# Side-chain preferences of a minibinder against a RelE/StbE family toxin

A phenylalanine, set on a strand beside a patch of helical leucines, was the most distinctive residue of the binding site. It belonged to the target, a type II toxin-antitoxin system mRNA interferase toxin of the RelE/StbE family, from the TACK group. All structures, and all judgements of stronger, weaker or unchanged binding, were computed rather than measured.

Target sequence: MPYRAAFTRSFLRELKKLPDDVKSQVLEAINDILANPFSGVKLRGELEGYWRWRVGKYRIIYLIDRESQIVVFLDVGSRKAIYE

Starting minibinder, 93 residues: MSERLKLIRKLIRFAYPVAQILSEVSDPEEILSRAKEVAAEKYPDIGFDKIEAKYDPEEGLTFVYVQVGDLEFYIIPSSSREIAKSLLEILKQ

Co-folded model of the target and the binder:
């Protein structure tokens, strides 16, 4: 059962700002995340509960809901573009 | 858990039945009507400011947009290839 996606507007705004080649890589990474979201990195501390997936120098921040099998894409950026 | 994270988790629970509706129904007015029923019957404590169903004529896809305060949330059809196409069309808007 593949995961379904939901997106915040914040994620979409940040995605739009990325260079076209990075944007394409992020779109491909979204598909990979939905196929196996737990292969990313689970974050700790202030970001406990969030997950990270690296795309070159950029990273995608997301949440996994196992019960509903939904991944929520929260943020993408090259540094501490961290969802709070 | 932050209040924003708690709200996002509630919206994930709402998104589950909406994603099901999107997989079964293509008419945006029927999708919207059923999504509003889910909101009213199961999630009356979420203060939805907007629930909209929008049709993308080029891809033949519909998606659901919700707003709660400054949080805006997009629920799209489940196909991984259709997800990328839908995101590209939303970004053009």
């Amino acid at each position: 059962m593949p995961y379904r996606a939901a997106f915040t507007r914040s994620f979409l705004r940040e995605l739009k700002k990325l260079p076209d080649d990075v944007k394409s890589q992020v779109l491909e990474a979204i598909n990979d995340i939905l196929a196996n979201p737990f292969s990313g990195v689970k974050l700790r501390g202030e970001l406990e509960g969030y997950w990270r997936w690296r795309v070159g120098k950029y990273r995608i921040i997301y949440l996994i809901d196992r019960e509903s099998q939904i991944v929520v894409f929260l943020d993408v950026g090259s540094r501490k573009a961290i969802y709070e | 858990m932050s209040e924003r994270l708690k709200l996002i988790r509630k919206l994930i629970r709402f998104a589950y039945p909406v994603a099901q509706i999107l997989s079964e129904v293509s008419d945006p007015e029927e999708i919207l009507s059923r999504a509003k029923e889910v909101a009213a019957e199961k999630y009356p404590d979420i203060g939805f400011d907007k629930i909209e169903a929008k049709y993308d004529p080029e891809e033949g896809l519909t998606f659901v947009y919700v707003q709660v305060g400054d949080l805006e949330f997009y629920i799209i059809p489940s196909s991984s290839r259709e997800i990328a196409k839908s995101l590209l069309e939303i970004l053009k808007q």

The binder met the target in three places. Helix 1 lay across target Leu63, Asp65, Ile70 and Val72, strand 3 paired with the target backbone at Phe7 and Arg9, and helix 3 covered target Phe7, Leu12 and Leu27. Each step introduced substitutions into the running best, initially the starting design.

## The paired strand and its flanking helices

In step 1, with R13H/F73W made, binding was predicted to be poorer. Binder Arg13, in helix 1, had formed salt bridges with target Asp65 and Glu67, while Phe73, in strand 3, had rested against target Ala6, Thr8 and Val72. The variant could not be placed reliably. Lost charge or an oversized indole could have been responsible.

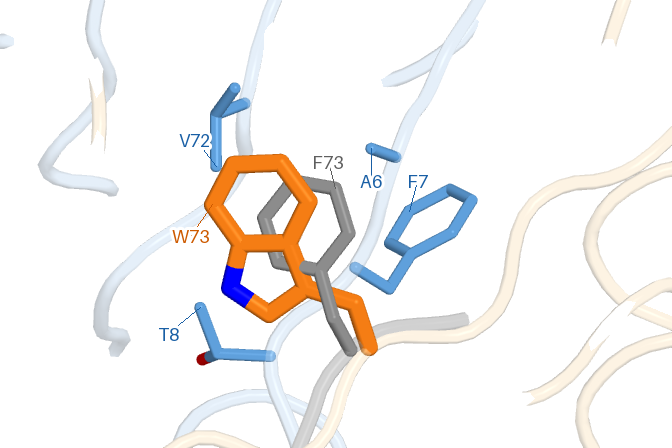
F73W beside target Ala6, Thr8 and Val72, with the old side chain gray, the new one orange and target residues blue. These views use one predicted model apiece and draw its polar contacts as dashes; only those that persist from model to model count as bonds in the text.

The Y16T/I75N/L87M variant of step 2, modelled with the target, seemed no different as a binder. In helix 1, Thr16 replaced packing against target Ser68 with a hydrogen bond, and strand position 75 still made no persistent contact. In helix 3, Met87 kept target Phe7 and exchanged Leu27 for Leu12, Leu15 and Ile30. Binder Leu91 lost target Lys16, perhaps offsetting the added packing.

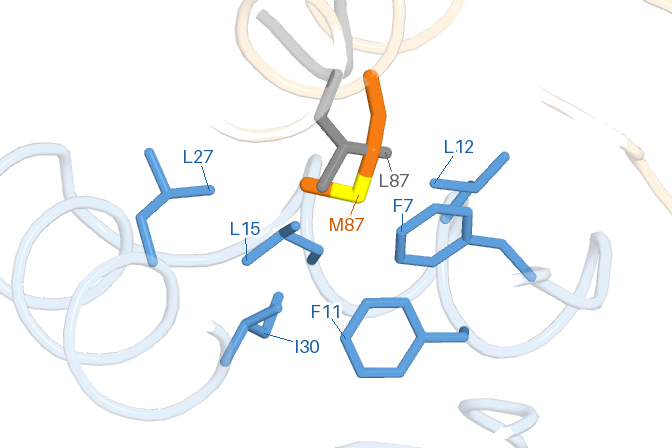
L87M among target Phe7, Leu12, Leu15, Leu27 and Ile30.

According to the prediction for step 3, Y74Q/L91M bound far worse than the running best. Binder Tyr74 had paired its backbone with target Phe7 and lain against target Arg9 and Leu12. Leu91, just beyond helix 3, had touched target Leu12, Leu15 and Lys16. No dependable complex emerged, possibly because the tyrosine ring had supported the strand pairing.

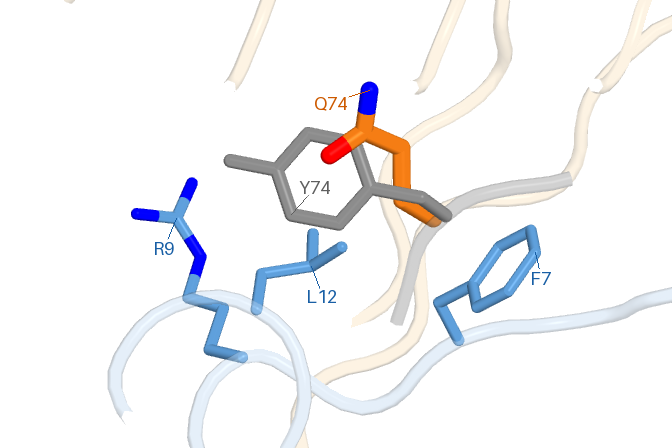
Y74Q with target Phe7, Arg9 and Leu12.

In step 4, the binder with L5I/R13L/Y16E was expected to bind about as avidly as the running best. Along helix 1, Ile5 kept target Tyr50 but lost Leu63, Leu13 gave up the arginine's salt bridges, and Glu16 still met target Ser68. Those bridges therefore appeared dispensable here, although new packing between binder Tyr74 and target Phe7 may have compensated.

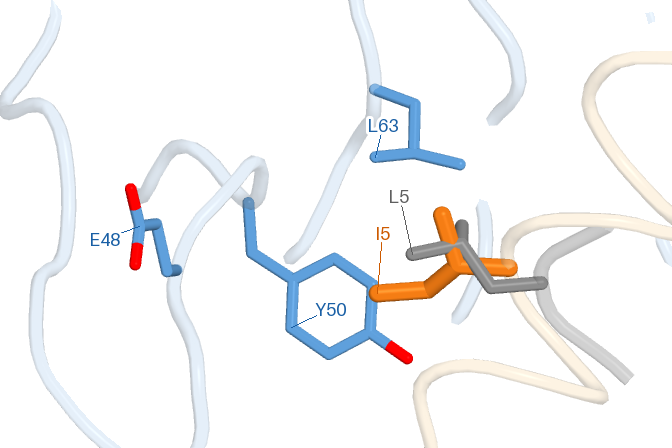
L5I near target Glu48, Tyr50 and Leu63.

Variant R13S/F73E/I76V, assessed in step 5, showed a large loss in predicted affinity. It removed the charge of binder Arg13, shortened the loop residue that had touched target Phe7, and put a carboxylate where a ring had covered target Ala6 and Val72. No reliable arrangement was found. The cost of burying that acid was a plausible cause.

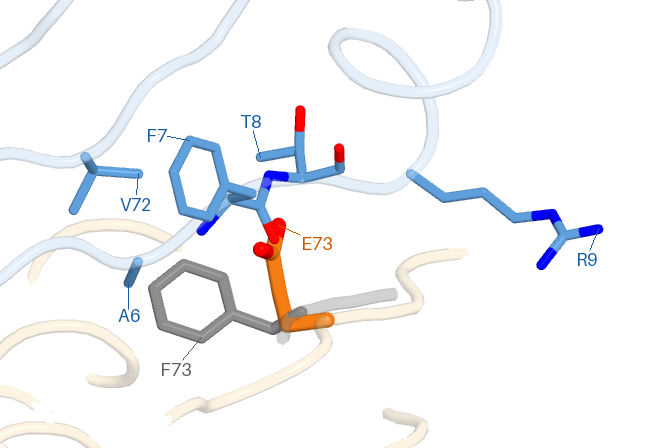
F73E, laid onto the earlier design's pose, with target Ala6, Thr8 and Val72.

In step 6, the Y16R/F73M mutant looked like a large improvement in predicted binding. Binder Arg16 retained the contact with target Ser68 and added a hydrogen bond to the backbone of target Glu67. Binder Met73 kept target Ala6 and Val72 while releasing Thr8. A long hydrogen-bond donor may have suited the target loop, and a flexible nonpolar chain the strand surface. This variant became the running best.

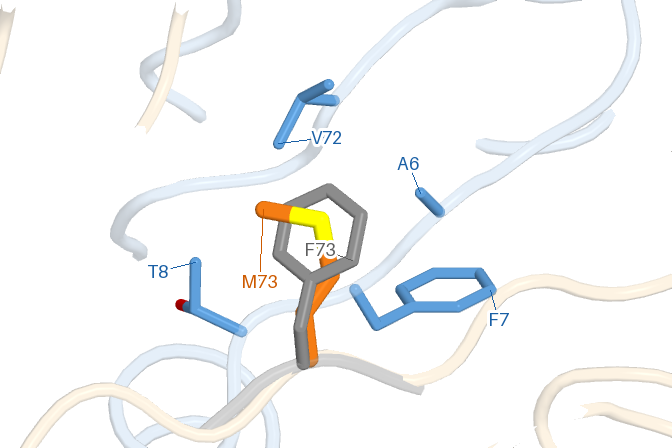
F73M against target Ala6, Thr8 and Val72.

## Helix 3 and the adjoining loops

With A84L/K85W made in step 7, binding was expected to be comparable. Both helix 3 positions had bordered target Leu27, the lysine only marginally. Binder Leu84 now also reached target Phe7 and Ile30, and Trp85 reached target Lys23. However, binder Leu87 lost target Phe7, suggesting that packing was partly redistributed. Neither substitution was kept.

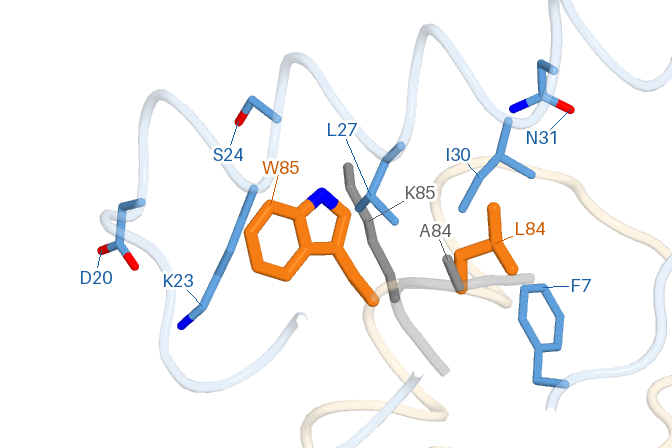
A84L/K85W with target Phe7, Lys23, Leu27 and Ile30.

The A19E/L91D/K92E variant of step 8, modelled in the complex, seemed a weaker binder. Each new acid formed a salt bridge: Glu19 in helix 1 with target Arg4, and Asp91 and Glu92 in the terminal loop with target Arg9 and Lys16, respectively. Yet binder Leu91's contacts with target Leu12 and Lys16 disappeared. Surface ion pairs, which compete with water, probably repaid too little of the lost hydrophobic packing.

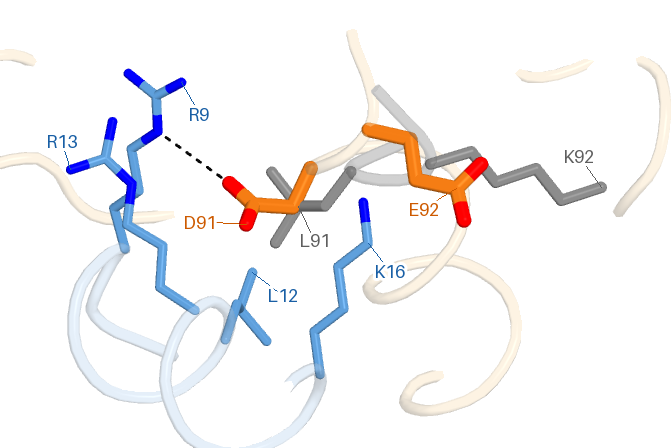
L91D/K92E with target Arg9, Leu12, Arg13 and Lys16.

According to the prediction for step 9, I76Q/L88F bound worse than the running best. In the binder loop, Gln76 stayed against target Phe7 and gained a backbone hydrogen bond with target Ala5. Helix 3 position 88 moved from target Leu15 to Lys23. A polar amide beside the target's ring, or the lost leucine contact, may have outweighed the new bond.

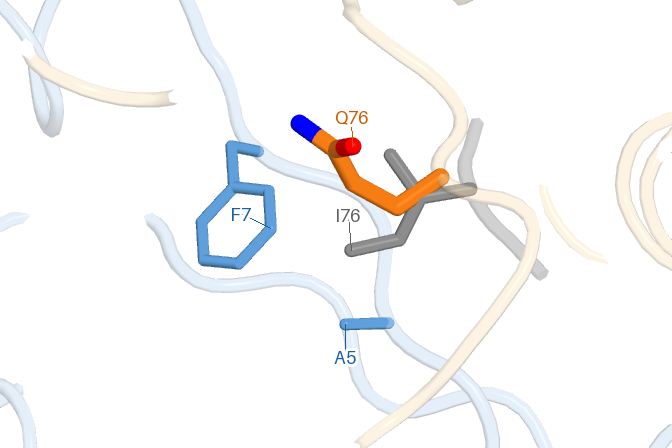
I76Q beside target Ala5 and Phe7.

## Helix 1 and the target's strands

In step 10, the binder with R16F/M73F was expected to bind far less avidly than the running best. Binder Phe16 touched target Ser68 but could not donate the hydrogen bond to the target Glu67 backbone, and binder Phe73 regained target Thr8. This near reversal of step 6 supported the arginine and methionine pair without separating their contributions.

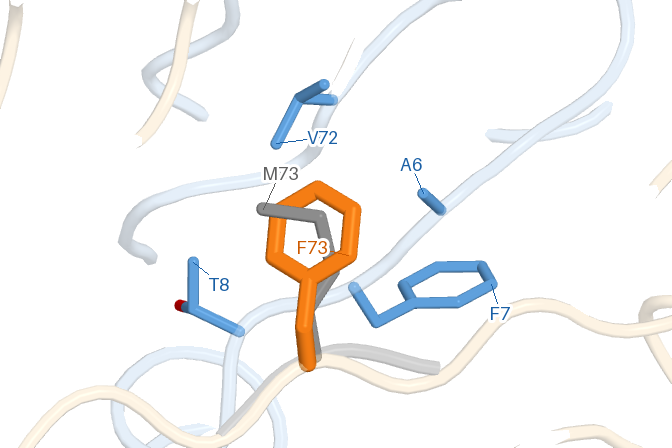
M73F against target Ala6, Thr8 and Val72.

Variant R9K/R16Y/S78D, assessed in step 11, showed a loss in predicted affinity. Binder Lys9 lost the arginine's faint contact with target Leu63, Tyr16 lacked the bond to target Glu67, and loop residue Asp78 left target Arg4. Binder Arg13 gained a salt bridge with target Asp65, apparently too little compensation. The result was again consistent with a preference for arginine at binder position 16.

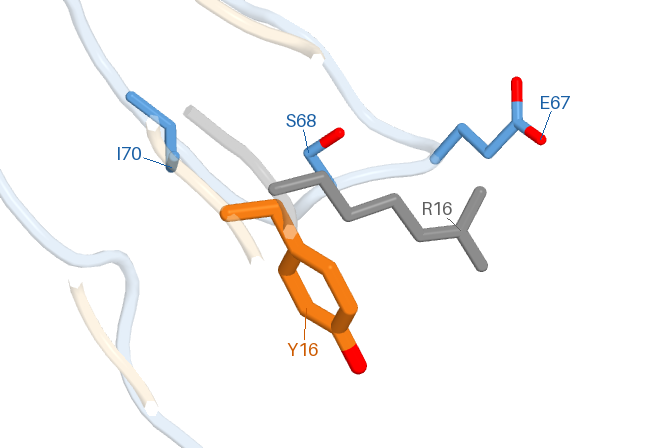
R16Y near target Glu67, Ser68 and Ile70.

In step 12, the I8W/R9E mutant looked like a setback in predicted binding. Binder Trp8 kept the isoleucine's contacts with target Leu63 and Val72 and added Thr8 and Leu74, whereas binder Glu9 made no lasting contact. The indole may have fitted poorly despite its reach, or the acid may have been disfavored near target Asp65.

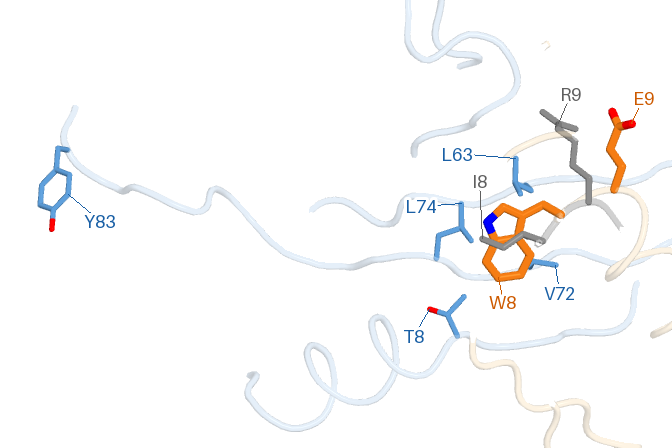
I8W/R9E with target Thr8, Leu63, Val72 and Leu74.

With I8R/Y74R made in step 13, binding was predicted to be far poorer. Binder Ile8 had covered target Leu63 and Val72, and Tyr74 had joined the paired strand beside target Arg9 and Leu12. As in step 3, a variant lacking that tyrosine had no trustworthy placement. Positive charge probably suited neither the nonpolar patch nor the vicinity of a target arginine.

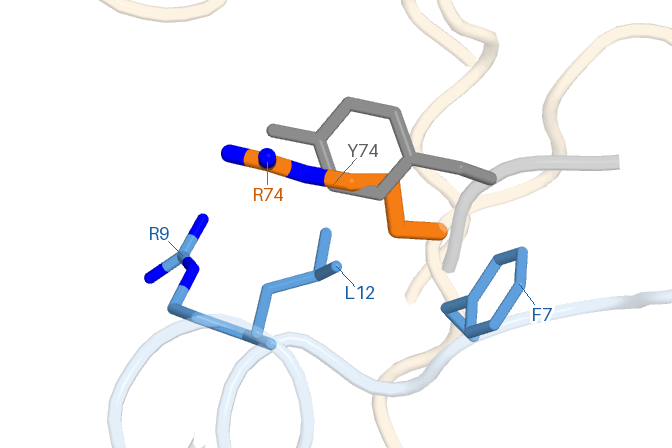
Y74R with target Phe7, Arg9 and Leu12.

The R9G/I12L variant of step 14, modelled with the target, seemed a much weaker binder. Binder Leu12 kept target Asp65 and Val72 and added Ile70, while Gly9 lost only a glancing contact with target Leu63. The contacts did not explain so large a decline, though glycine may have destabilized helix 1.

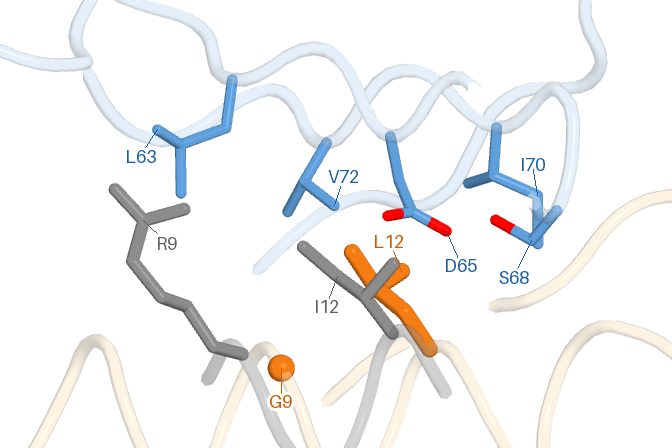
R9G/I12L near target Leu63, Asp65, Ile70 and Val72.

According to the prediction for step 15, I12A/I76P/A84I bound far better than the running best. Binder Ala12 kept target Asp65 and exchanged Val72 for Ile70. Binder Arg9 now lay against target Leu63, hydrogen-bonded to the target Ile64 backbone and formed a salt bridge with target Asp65, perhaps because alanine let helix 1 settle closer.

Elsewhere, binder Pro76 preserved the contact with target Phe7 and may have stiffened its loop, while Ile84 extended from target Leu27 to Phe7 and Ile30. Leucine had made the same contacts in step 7 without a predicted gain, so that packing alone was an uncertain explanation. All three substitutions were carried forward.

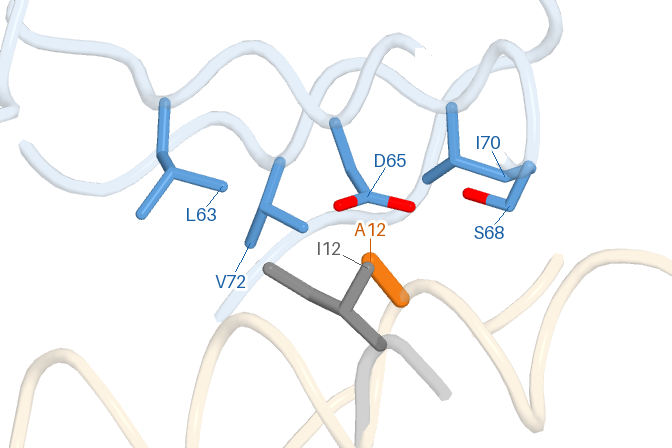
I12A near target Leu63, Asp65, Ile70 and Val72.

## The target's helical face and the interface rim

In step 16, the binder with R81I/L87Y/L88G was expected to bind less avidly than the running best. In helix 3, Ile81 lost the arginine's hydrogen bond to the target Ser24 backbone, Tyr87 added target Phe7, and Gly88 gave up target Leu12 and Leu15. Binder Ser79 also shifted its hydrogen bonding from target Asn31 to Ala5. Uncovering the leucines, weakening the helix and losing polar anchors could each have contributed.

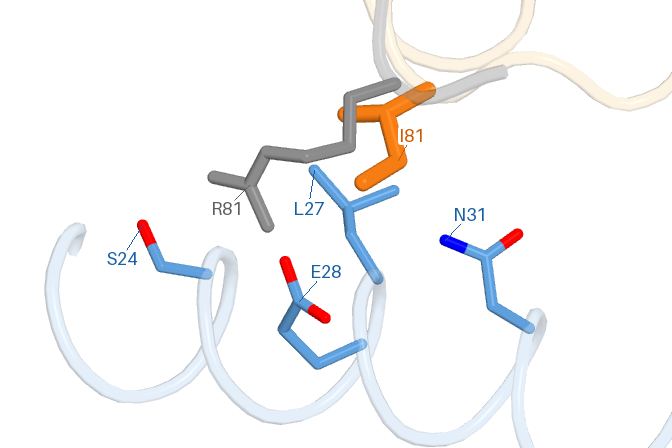
R81I with target Ser24, Leu27, Glu28 and Asn31.

Variant P76F/S79G, assessed in step 17, showed a loss in predicted affinity. Binder Phe76 still met target Phe7, but Gly79 lost the hydrogen bonds to target Asn31, and binder Arg81 disengaged from target Ser24 and Leu27. A more flexible loop may have loosened the start of helix 3, outweighing new helix 1 contacts with target Arg4 and Glu67.

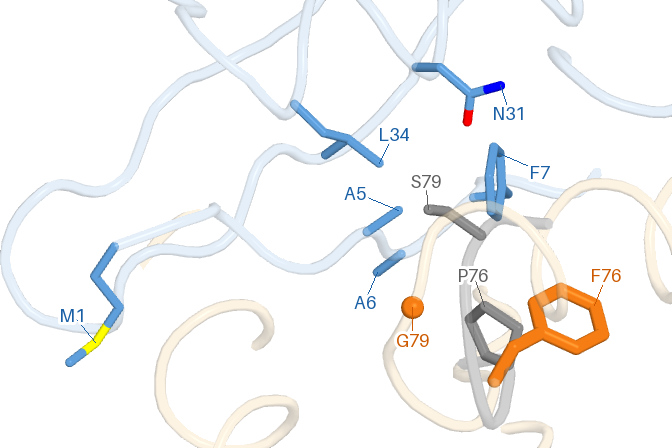
P76F/S79G with target Ala5, Phe7, Asn31 and Leu34.

In step 18, the R13H/I84M mutant looked essentially unchanged in predicted binding. Binder His13 replaced the salt bridges to target Asp65 and Glu67 with a hydrogen bond to Asp65, and Met84 kept target Phe7 and Leu27 but lost Ile30. The tolerance of histidine pointed toward F73W as the likelier liability in step 1, albeit in a different background. The running best was retained.

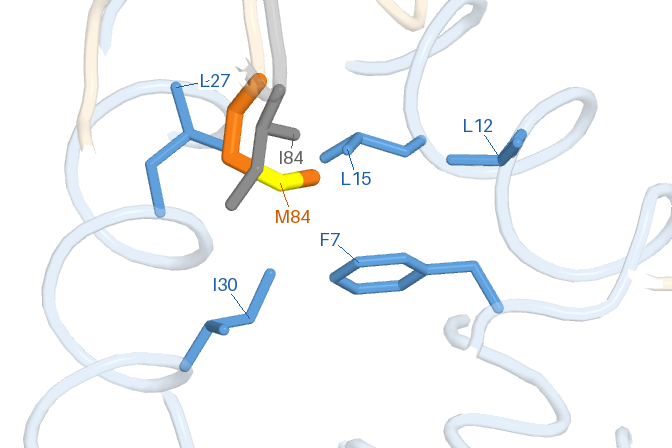
I84M among target Phe7, Leu27 and Ile30.

With A12V/S23V made in step 19, binding was expected to be poorer. Binder position 23, in helix 1, only grazed target Arg4 before and after. Binder Val12 added target Val72, but binder Arg9 lost its hydrogen bond to the target Ile64 backbone. Even modest extra bulk at position 12 may have hindered the helix's approach, although that substitution was not tested alone.

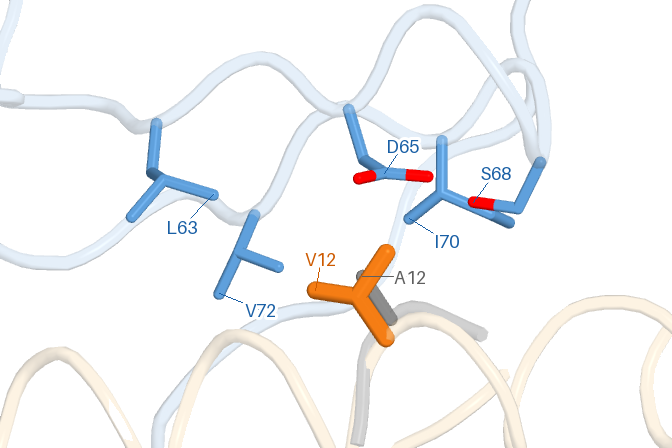
A12V near target Leu63, Asp65, Ile70 and Val72.

## The whole interface

The best design overall came from step 15. It carried I12A/Y16R/F73M/I76P/A84I and was predicted to bind far better than the starting design, with a confidently modelled interface.

Final sequence: MSERLKLIRKLARFARPVAQILSEVSDPEEILSRAKEVAAEKYPDIGFDKIEAKYDPEEGLTFVYVQVGDLEMYIPPSSSREIIKSLLEILKQ

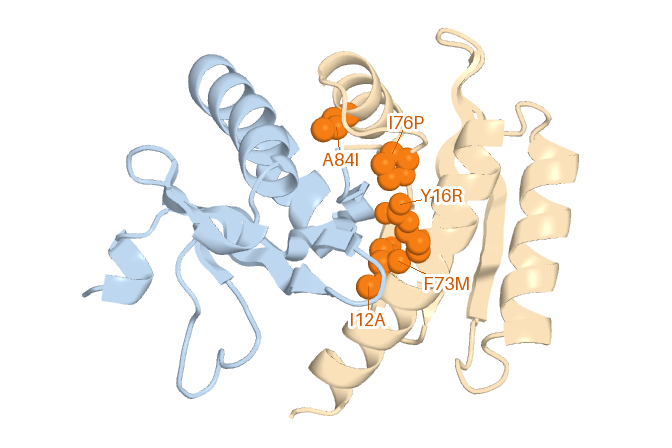
The final complex, with the target pale blue, the binder pale orange and side chains that differ from the start as orange spheres.

Because substitutions always came in groups, preferences at single positions remained inferences. At the center, the predictions favored a binder strand pairing through Glu72 and Tyr74 with target Arg9 and Phe7, with the tyrosine ring retained and a flexible nonpolar methionine at 73. Along helix 1, they favored aliphatic residues at 5 and 8, a small alanine at 12, and arginines at 9 and 16. In the final model, binder Arg9 reached target Ile64 and Asp65, while Arg16 bonded to the backbones of target Pro2 and Gln69 despite the nearby charge of target Arg4. Binder position 13 was more tolerant.

On the helical face, the predictions favored nonpolar binder residues at 76 and 84 around target Phe7, and leucines at 87, 88 and 91 over target Leu12. Binder Ser79 and Arg81 bordered this patch with hydrogen bonds to target Asn31 and Ser24.

The predictions disfavored variants that replaced binder Tyr74, put tryptophan or glutamate at 73, placed bulk or charge at 8, or introduced glycine at 9, 79 or 88. They also disfavored trading hydrophobic packing for surface salt bridges.